The antibody Fv in this study covers a patch of short helices and loops on a Streptomyces 6-phosphogluconolactonase, where acidic side chains mingle with arginines and prolines. All structures and binding outcomes here are computed, and none comes from an experiment.

Target sequence: MRFDLVHLGLGPDGHTASLVPRDPVLEVSDRLVALTTPYMGHQRMTLTYPALARAQQVLWLITGADKREPLSRLVAGDRSIPAGRVEAAASLVLADAAAGQGPARVDAQSPARP

Starting Fv: VH: QVQLQQPGTDLVKPGASVKLSCKASGYNVTNKPLHWVKQRPGQGLEWIGNISRKNGYINQNEKFKNKATLTVDKSSSTAYMHLSSLTSEDSAVYYCAIDVPANDYWGQGTTLTVSS VL: DIVMTQSQKFMSTSVGDRVSVTCKASQNVEETFAWYQQKPGQSPKALIYSAENRDSGVPDRFTGSGSGTDFTLTISDVQSEDLTEYFCEQDLRTPHTFGGGTKLEIK

Folding the sequences together gives this model.
């Protein structure tokens, strides 16, 4: 299974897709889709890290001031948040002003568009 | 299975520096950040910071910005914490820890005593 | 910094009882919250991750609940080995912060 472009959000805790912090789904390496542990009484389906690694491009769509810290960590390559472990051939970040006011703003990097 | 090896004790004089070590072995250790936690006798736990062993990225508690320096040696899978300008306030047990989803691993802690 | 408050430093209980340890965060931490146990002379051990999920090997008598700012660790059918210290922790924001601890004692 291959993707040309994947759209990803960012949670205030640094999760993306349903790759939530500390969930065993973060360690799934043998499947492209997996279920999380129950969250508020429901399991969620998510693309796994191997699935996201098959994307030729990842587009990050990020809004809100509660995303400032995790966005700066994502851009800096902080692998302690789930989003920071996503590996794709190329990525772009689009963020609103509230999220993008951090010190790790992407517009100083290669031709990615915030 | 993950194992974290720390020296059990270290005794140092005030004003000196010390480099505490934490050697990690086992499952998937390079993909998980390594945390350092301080515990003074009769007091709670203080998070010092973490370091990504894959790319060296550091999150650090501002309280420890001028006290502790976190590094890793990728070739030996050993993390280090350098503590400078030691005072009696630095006497504590220092733990390293790695969070694995639905589990955690802690070293046994290094008891640092700063004494004249 | 997000302050984590465990208002009771000591709680008395008996083997077989049901006891609840509480923790309050100074701001919303969602479910990015954990409970730890620490026995004397040992390193901490995680009991609950993401506010409500038991870590591997943790007995069913330990239950986490809450979200946002108010969190509870409930121990049903307290065993003698449970008479030790419990810490809460948030890891939503850096610095990660811990509660001051609650020590369960025999009544």
């Amino acid at each position: 299974m291959r993707f040309d472009l994947v759209h990803l959000g960012l949670g205030p805790d640094g999760h993306t897709a349903s790759l939530v912090p500390r969930d065993p789904v973060l360690e799934v390496s043998d499947r492209l889709v997996a279920l999380t542990t129950p969250y508020m009484g429901h399991q969620r389906m998510t693309l796994t890290y191997p699935a996201l690694a098959r994307a030729q491009q990842v587009l990050w769509l990020i809004t809100g001031a509660d995303k400032r810290e995790p966005l700066s960590r994502l851009v800096a390559g902080d692998r302690s948040i789930p989003a920071g472990r996503v590996e794709a051939a190329a990525s772009l970040v689009l963020a609103d002003a509230a999220a993008g006011q951090g010190p790790a703003r992407v517009d100083a990097q290669s031709p990615a568009r915030p | 299975q993950v194992q974290l090896q720390q020296p059990g004790t270290d005794l140092v004089k005030p004003g000196a520096s010390v480099k505490l070590s934490c050697k990690a072995s086992g499952y998937n250790v390079t993909n998980k950040p390594l945390h350092w936690v301080k515990q003074r006798p009769g007091q709670g736990l203080e998070w010092i910071g973490n370091i990504s062993r894959k790319n060296g990225y550091i999150n650090q508690n501002e309280k420890f910005k001028n006290k502790a320096t976190l590094t890793v040696d990728k070739s030996s899978s050993t993390a280090y914490m350098h503590l400078s300008s030691l005072t009696s306030e630095d006497s504590a047990v220092y733990y390293c820890a790695i969070d694995v989803p639905a589990n955690d691993y802690w070293g046994q802690g290094t008891t640092l005593t700063v004494s004249s | 910094d997000i302050v984590m408050t465990q208002s009771q430093k000591f709680m008395s209980t008996s083997v077989g009882d049901r006891v609840s340890v509480t923790c309050k965060a100074s701001q919303n931490v969602e479910e990015t919250f954990a409970w730890y146990q620490q026995k004397p002379g040992q390193s901490p051990k995680a009991l609950i991750y993401s506010a409500e999920n038991r870590d591997s090997g943790v007995p069913d008598r330990f239950t986490g609940s809450g979200s946002g700012t108010d969190f509870t660790l409930t121990i049903s059918d307290v065993q003698s080995e449970d008479l030790t210290e419990y810490f809460c922790e948030q890891d939503l924001r850096t610095p990660h912060t811990f509660g001051g601890g609650t020590k369960l004692e025999i009544k």

Numbering runs sequentially along each chain rather than following an antibody scheme. Each mutant is compared with the parent sequence, meaning the best design so far.

## Mutant 1

What happens with heavy P101L and light S50A?

Prediction: The effect is negative. In the parent, heavy P101 in CDR-H3 rests against target R22, D23, L26 and E27, while light S50 only grazes target P21. The mutant has no reliable pose. Proline's compact ring may suit this spot, though either substitution could be responsible.

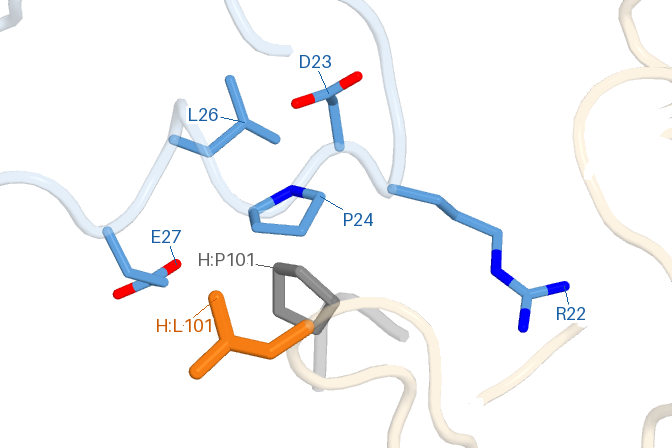
Heavy P101L near target R22, D23, L26 and E27, with the old side chain gray, the new one orange and target residues blue. Dashes in these pictures mark polar contacts in a single prediction; the description keeps to bonds found in a majority of the models.

## Mutant 2

How do heavy N50F and light R93E fare?

Prediction: Their effect is negative, and the binder cannot be placed confidently. Heavy N50 hardly reaches target S80, but light R93 in CDR-L3 forms a salt bridge with target E69 and hydrogen bonds to the backbone of target P12 and D66. Glutamate can supply neither interaction and would probably repel E69.

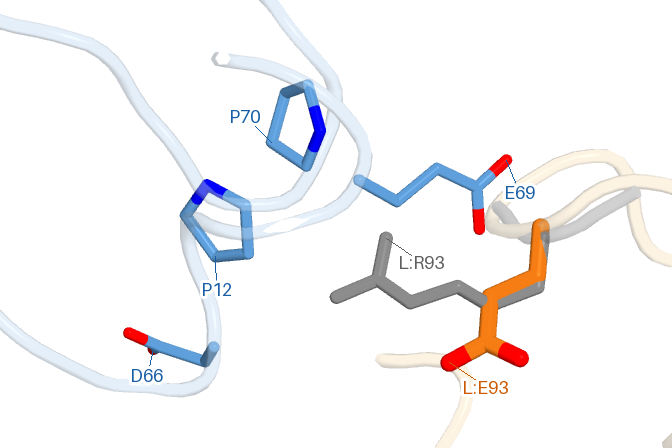
Light R93E, overlaid on the parent pose, near target P12, D66 and E69.

## Mutant 3

What about heavy P101Y with light R93K?

Prediction: The effect is strongly negative, with no dependable pose. Tyrosine is much bulkier than proline. Lysine keeps the charge but lacks arginine's branched set of hydrogen-bond donors, which may be needed to reach several partners at once.

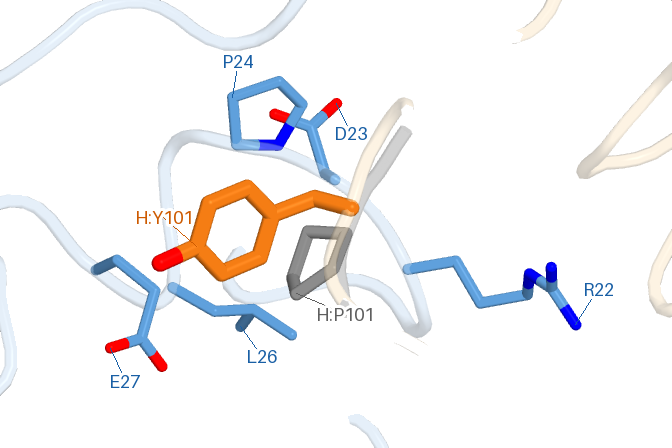
Heavy P101Y near target R22, D23, L26 and E27.

## Mutant 4

What follows from heavy K32R and light T94R?

Prediction: The effect is neutral. Heavy R32 keeps lysine's salt bridge to target E27 and its proximity to positively charged target R85. Light R94 turns a hydrogen bond with target E69 into a salt bridge but presses against target R73, so attraction and repulsion may cancel. Heavy D104 also gains a salt bridge to target R22. The parent stays.

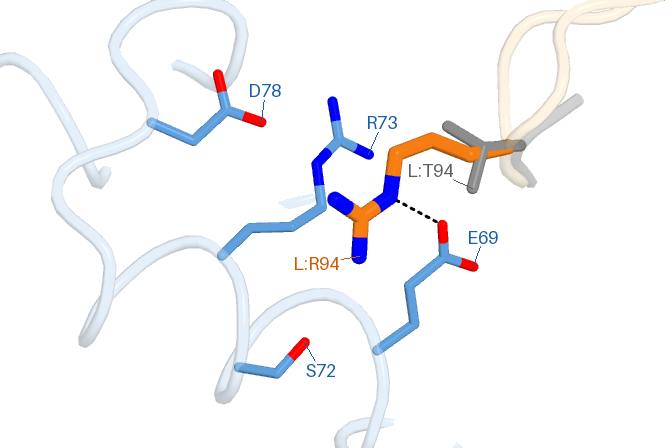
Light T94R near target E69 and R73.

## Mutant 5

What comes of heavy P33Q and A102D with light Y49V and R93K?

Prediction: The combined effect is strongly negative, and no trustworthy pose emerges. In the parent, heavy P33 touches target S80, heavy A102 sits against target P24 and makes a backbone hydrogen bond with target R22, and light Y49 leans on that same arginine. With light R93 also replaced, no single cause stands out.

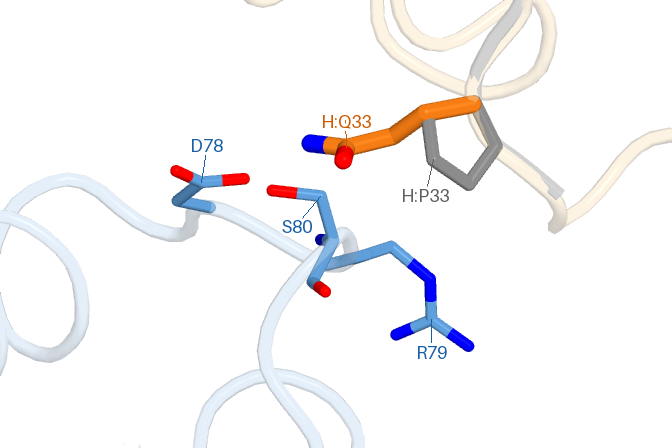
Heavy P33Q, overlaid on the parent pose, near target D78, R79 and S80.

## Mutant 6

How does the Fv respond to heavy P33D and light L92F?

Prediction: The effect is positive, and both substitutions enter the parent sequence. Light F92 covers target P12 and D13 as leucine did, and an aromatic face may fit the proline better. Heavy D33 still touches target S80, despite lying near acidic target D78.

Elsewhere, target R22 trades its salt bridge with light D55 for one with light E89, and gains a hydrogen bond to light Y36. Light Y49 reaches target P24, while light E30 leaves target P12. The benefit could come from either substitution, or from this resettling.

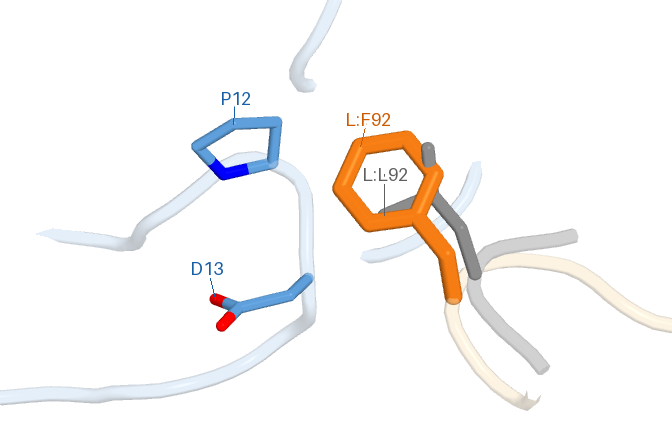
Light L92F near target P12 and D13.

## Mutant 7

What do light R93K and T94K do?

Prediction: They have a strongly negative effect. Both original residues contact target E69, yet two lysines yield no credible pose. Positive charge alone appears insufficient here.

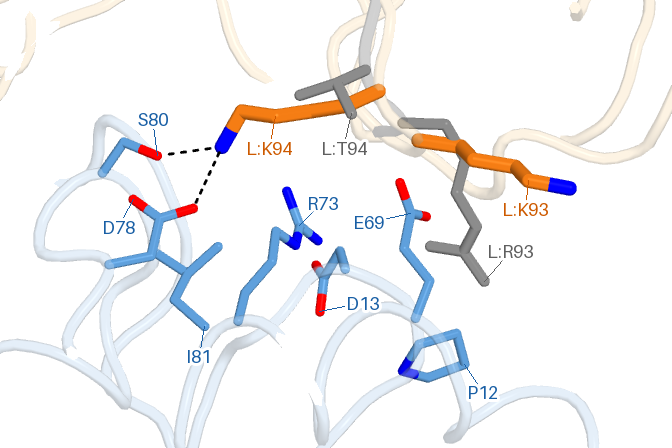
Light R93K and T94K near target P12, D13, E69 and R73.

## Mutant 8

What is the result of heavy N59R and D99N with light N53G and T94D?

Prediction: The effect is negative. Heavy R59 exchanges hydrogen bonds to target D78 and S80 for a salt bridge with D78, but crowds target R73. Heavy N99 gives up the salt bridge to target R22, and light G53 loses a hydrogen bond to the backbone of target P38. Light D94 puts an acid beside target E69 where threonine made a hydrogen bond. These losses and like-charge pairings probably outweigh the new bridge.

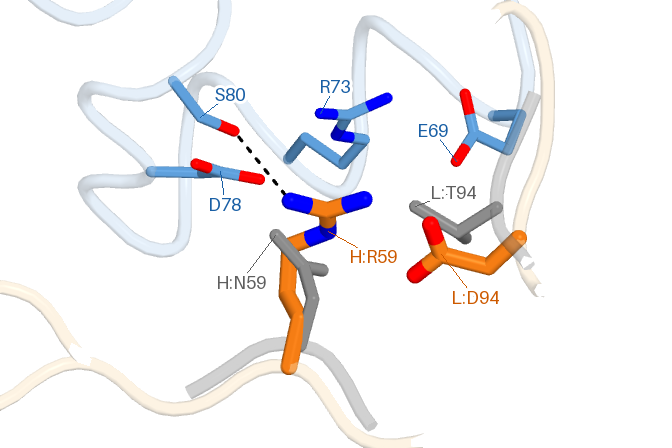
Heavy N59R and light T94D near target E69, R73, D78 and S80.

## Mutant 9

What happens with heavy D33R and light A34K?

Prediction: The effect is strongly negative, leaving the pose unresolved. Arginine might seem a better neighbor for target D78, but it needs far more room than aspartate. Light A34 just brushes target R22, so lysine there could bring both crowding and repulsion.

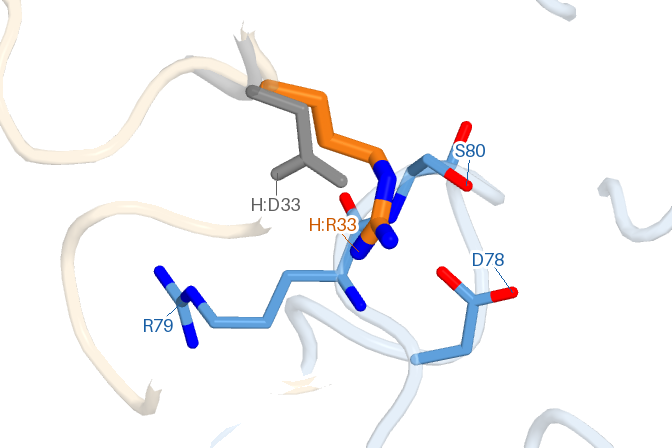
Heavy D33R, overlaid on the parent pose, near target D78, R79 and S80.

## Mutant 10

How do heavy N31Y and light E52S compare with the parent?

Prediction: Their effect is negligible, and neither is kept. Heavy Y31 skims target R79, as asparagine did, and also target E27. Light S52 drops a hydrogen bond to the backbone of target M40. Both positions seem peripheral.

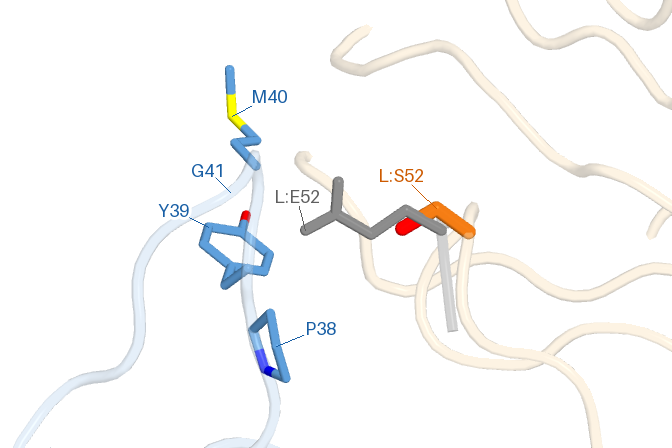
Light E52S near target P38, Y39 and M40.

## Mutant 11

What follows from heavy Y57R and light R93M?

Prediction: A strongly negative effect results, without a convincing pose. Heavy Y57 in CDR-H2 lies against target A76 and D78, and arginine removes that aromatic ring. Methionine at light 93 offers length but neither charge nor side-chain hydrogen-bond donors.

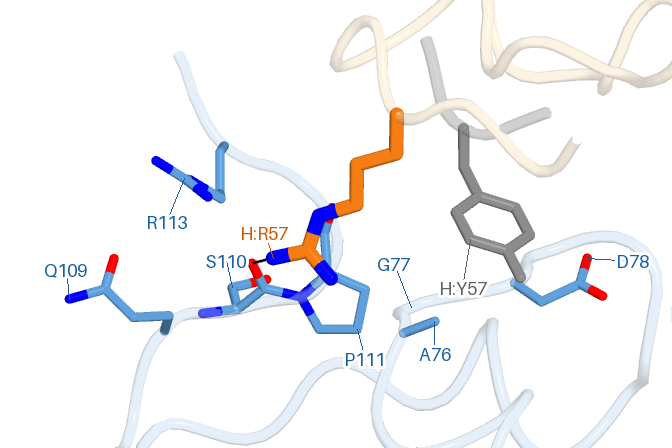
Heavy Y57R near target A76, G77 and D78.

## Mutant 12

What about heavy D99W with light T32N?

Prediction: This pair has a positive effect and is carried forward. Light T32 touched target D13 and P21, whereas asparagine leaves P21 and hydrogen bonds to D13. Heavy W99 surrenders a salt bridge and only grazes target R22, which also loses its hydrogen bond to light Y36. The new bond may help, but the contacts do not fully explain the gain.

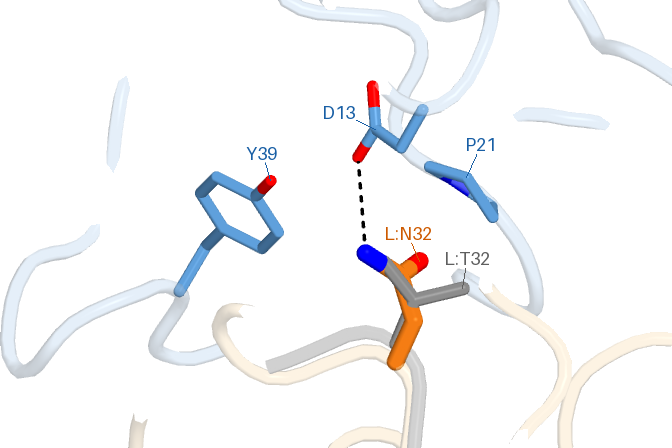
Light T32N near target D13, P21 and Y39.

## Mutant 13

What do light E30Y and E31Q bring?

Prediction: The net effect is neutral, so the parent stands. Light Y30 removes a negative charge near target D13 and settles against target P12. Light Q31 keeps contact with target Y39 but not M40, and light N32 loses its hydrogen bond to target D13. Gains and losses may balance.

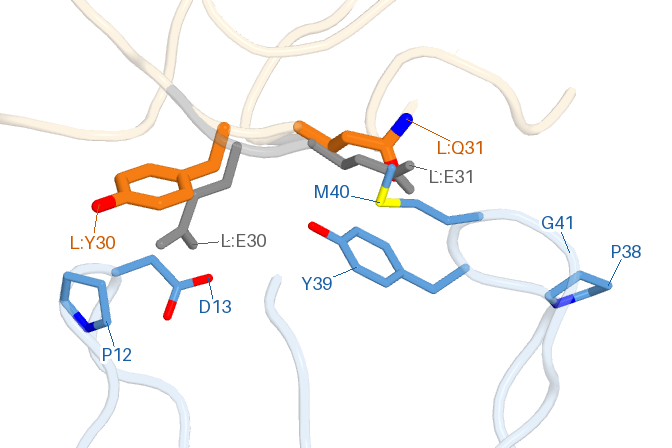
Light E30Y and E31Q near target P12, D13, Y39 and M40.

## Mutant 14

How do heavy Y57K and light R93E fare?

Prediction: Their effect is strongly negative, and the pose is uncertain. Lysine removes the ring beside target A76, while glutamate would face acidic target E69. Heavy Y57 has changed only alongside light R93, so its own importance remains unclear.

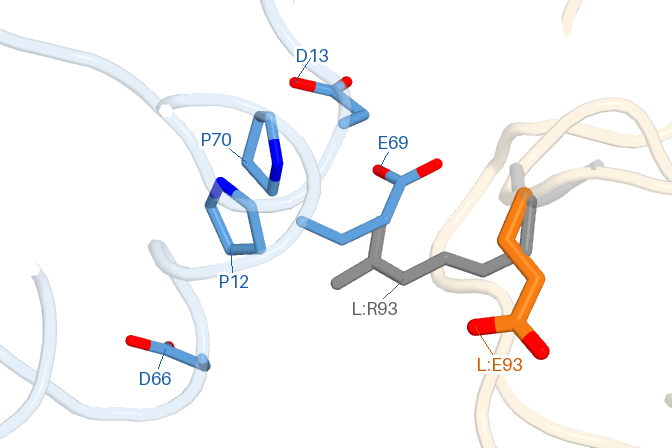
Light R93E, overlaid on the parent pose, near target P12, D66 and E69.

## Mutant 15

What comes of heavy V100K and D104F with light E30Y and D55F?

Prediction: The effect is positive, and all four are kept. Light Y30 again replaces an acid near target D13 with a ring against target P12, and light N32 again loses its hydrogen bond. The other three positions previously had no stable target contact. Now heavy K100 brushes target E27 and heavy F104 brushes target R22, while light F55 stays clear. Light D91 also closes in on R22. Shedding three acids may suit this acid-rich surface, but no substitution can be credited alone.

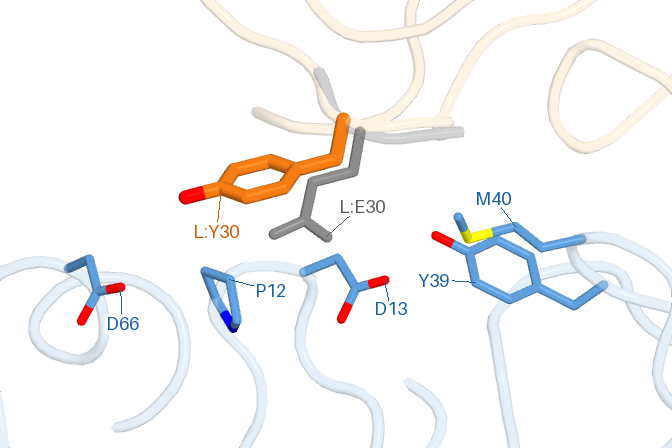
Light E30Y near target P12 and D13.

## What the target wants

The best design is mutant 15, carrying heavy P33D, D99W, V100K and D104F with light E30Y, T32N, D55F and L92F. It is predicted to be far better than the starting Fv, with moderate confidence in the modelled interface.

Final Fv: VH: QVQLQQPGTDLVKPGASVKLSCKASGYNVTNKDLHWVKQRPGQGLEWIGNISRKNGYINQNEKFKNKATLTVDKSSSTAYMHLSSLTSEDSAVYYCAIWKPANFYWGQGTTLTVSS VL: DIVMTQSQKFMSTSVGDRVSVTCKASQNVYENFAWYQQKPGQSPKALIYSAENRFSGVPDRFTGSGSGTDFTLTISDVQSEDLTEYFCEQDFRTPHTFGGGTKLEIK

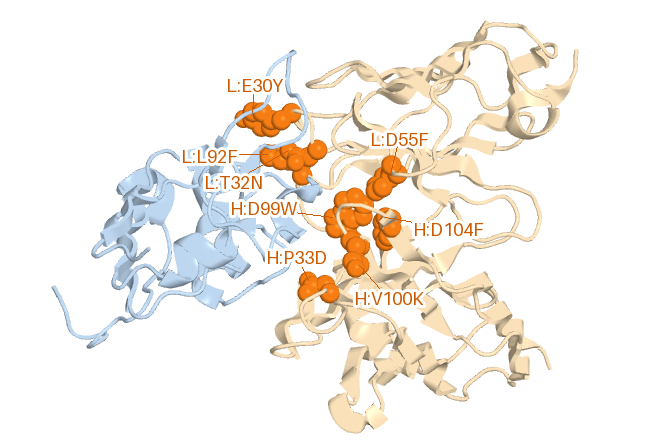
The final complex, with the target pale blue, the binder pale orange and side chains that differ from the start as orange spheres.

The predictions favor arginine at light 93, linking target E69 to the backbone of target P12 and D66. Every mutant replacing it loses a reliable pose, even with lysine, although each carries another substitution too. The same caveat applies to keeping compact proline at heavy 101, against target R22 through E27.

In the best model, target R22 pairs with acidic light E89 and D91 and is flanked by aromatic heavy W99 and light Y49. Target P12 takes rings at light 30 and 92. Lysines at heavy 32 and 54 pair with target E27 and E87, while heavy N55, Y57 and N59 meet target A76 through S80 with hydrogen bonds and an aromatic ring.

The predictions argue against acids at light 93 and 94 beside target E69, and against long side chains at heavy 33 and light 34, though these too are inferences from combined substitutions. They also suggest caution with new salt bridges, since an arginine aimed at target E69 or D78 can end up against target R73.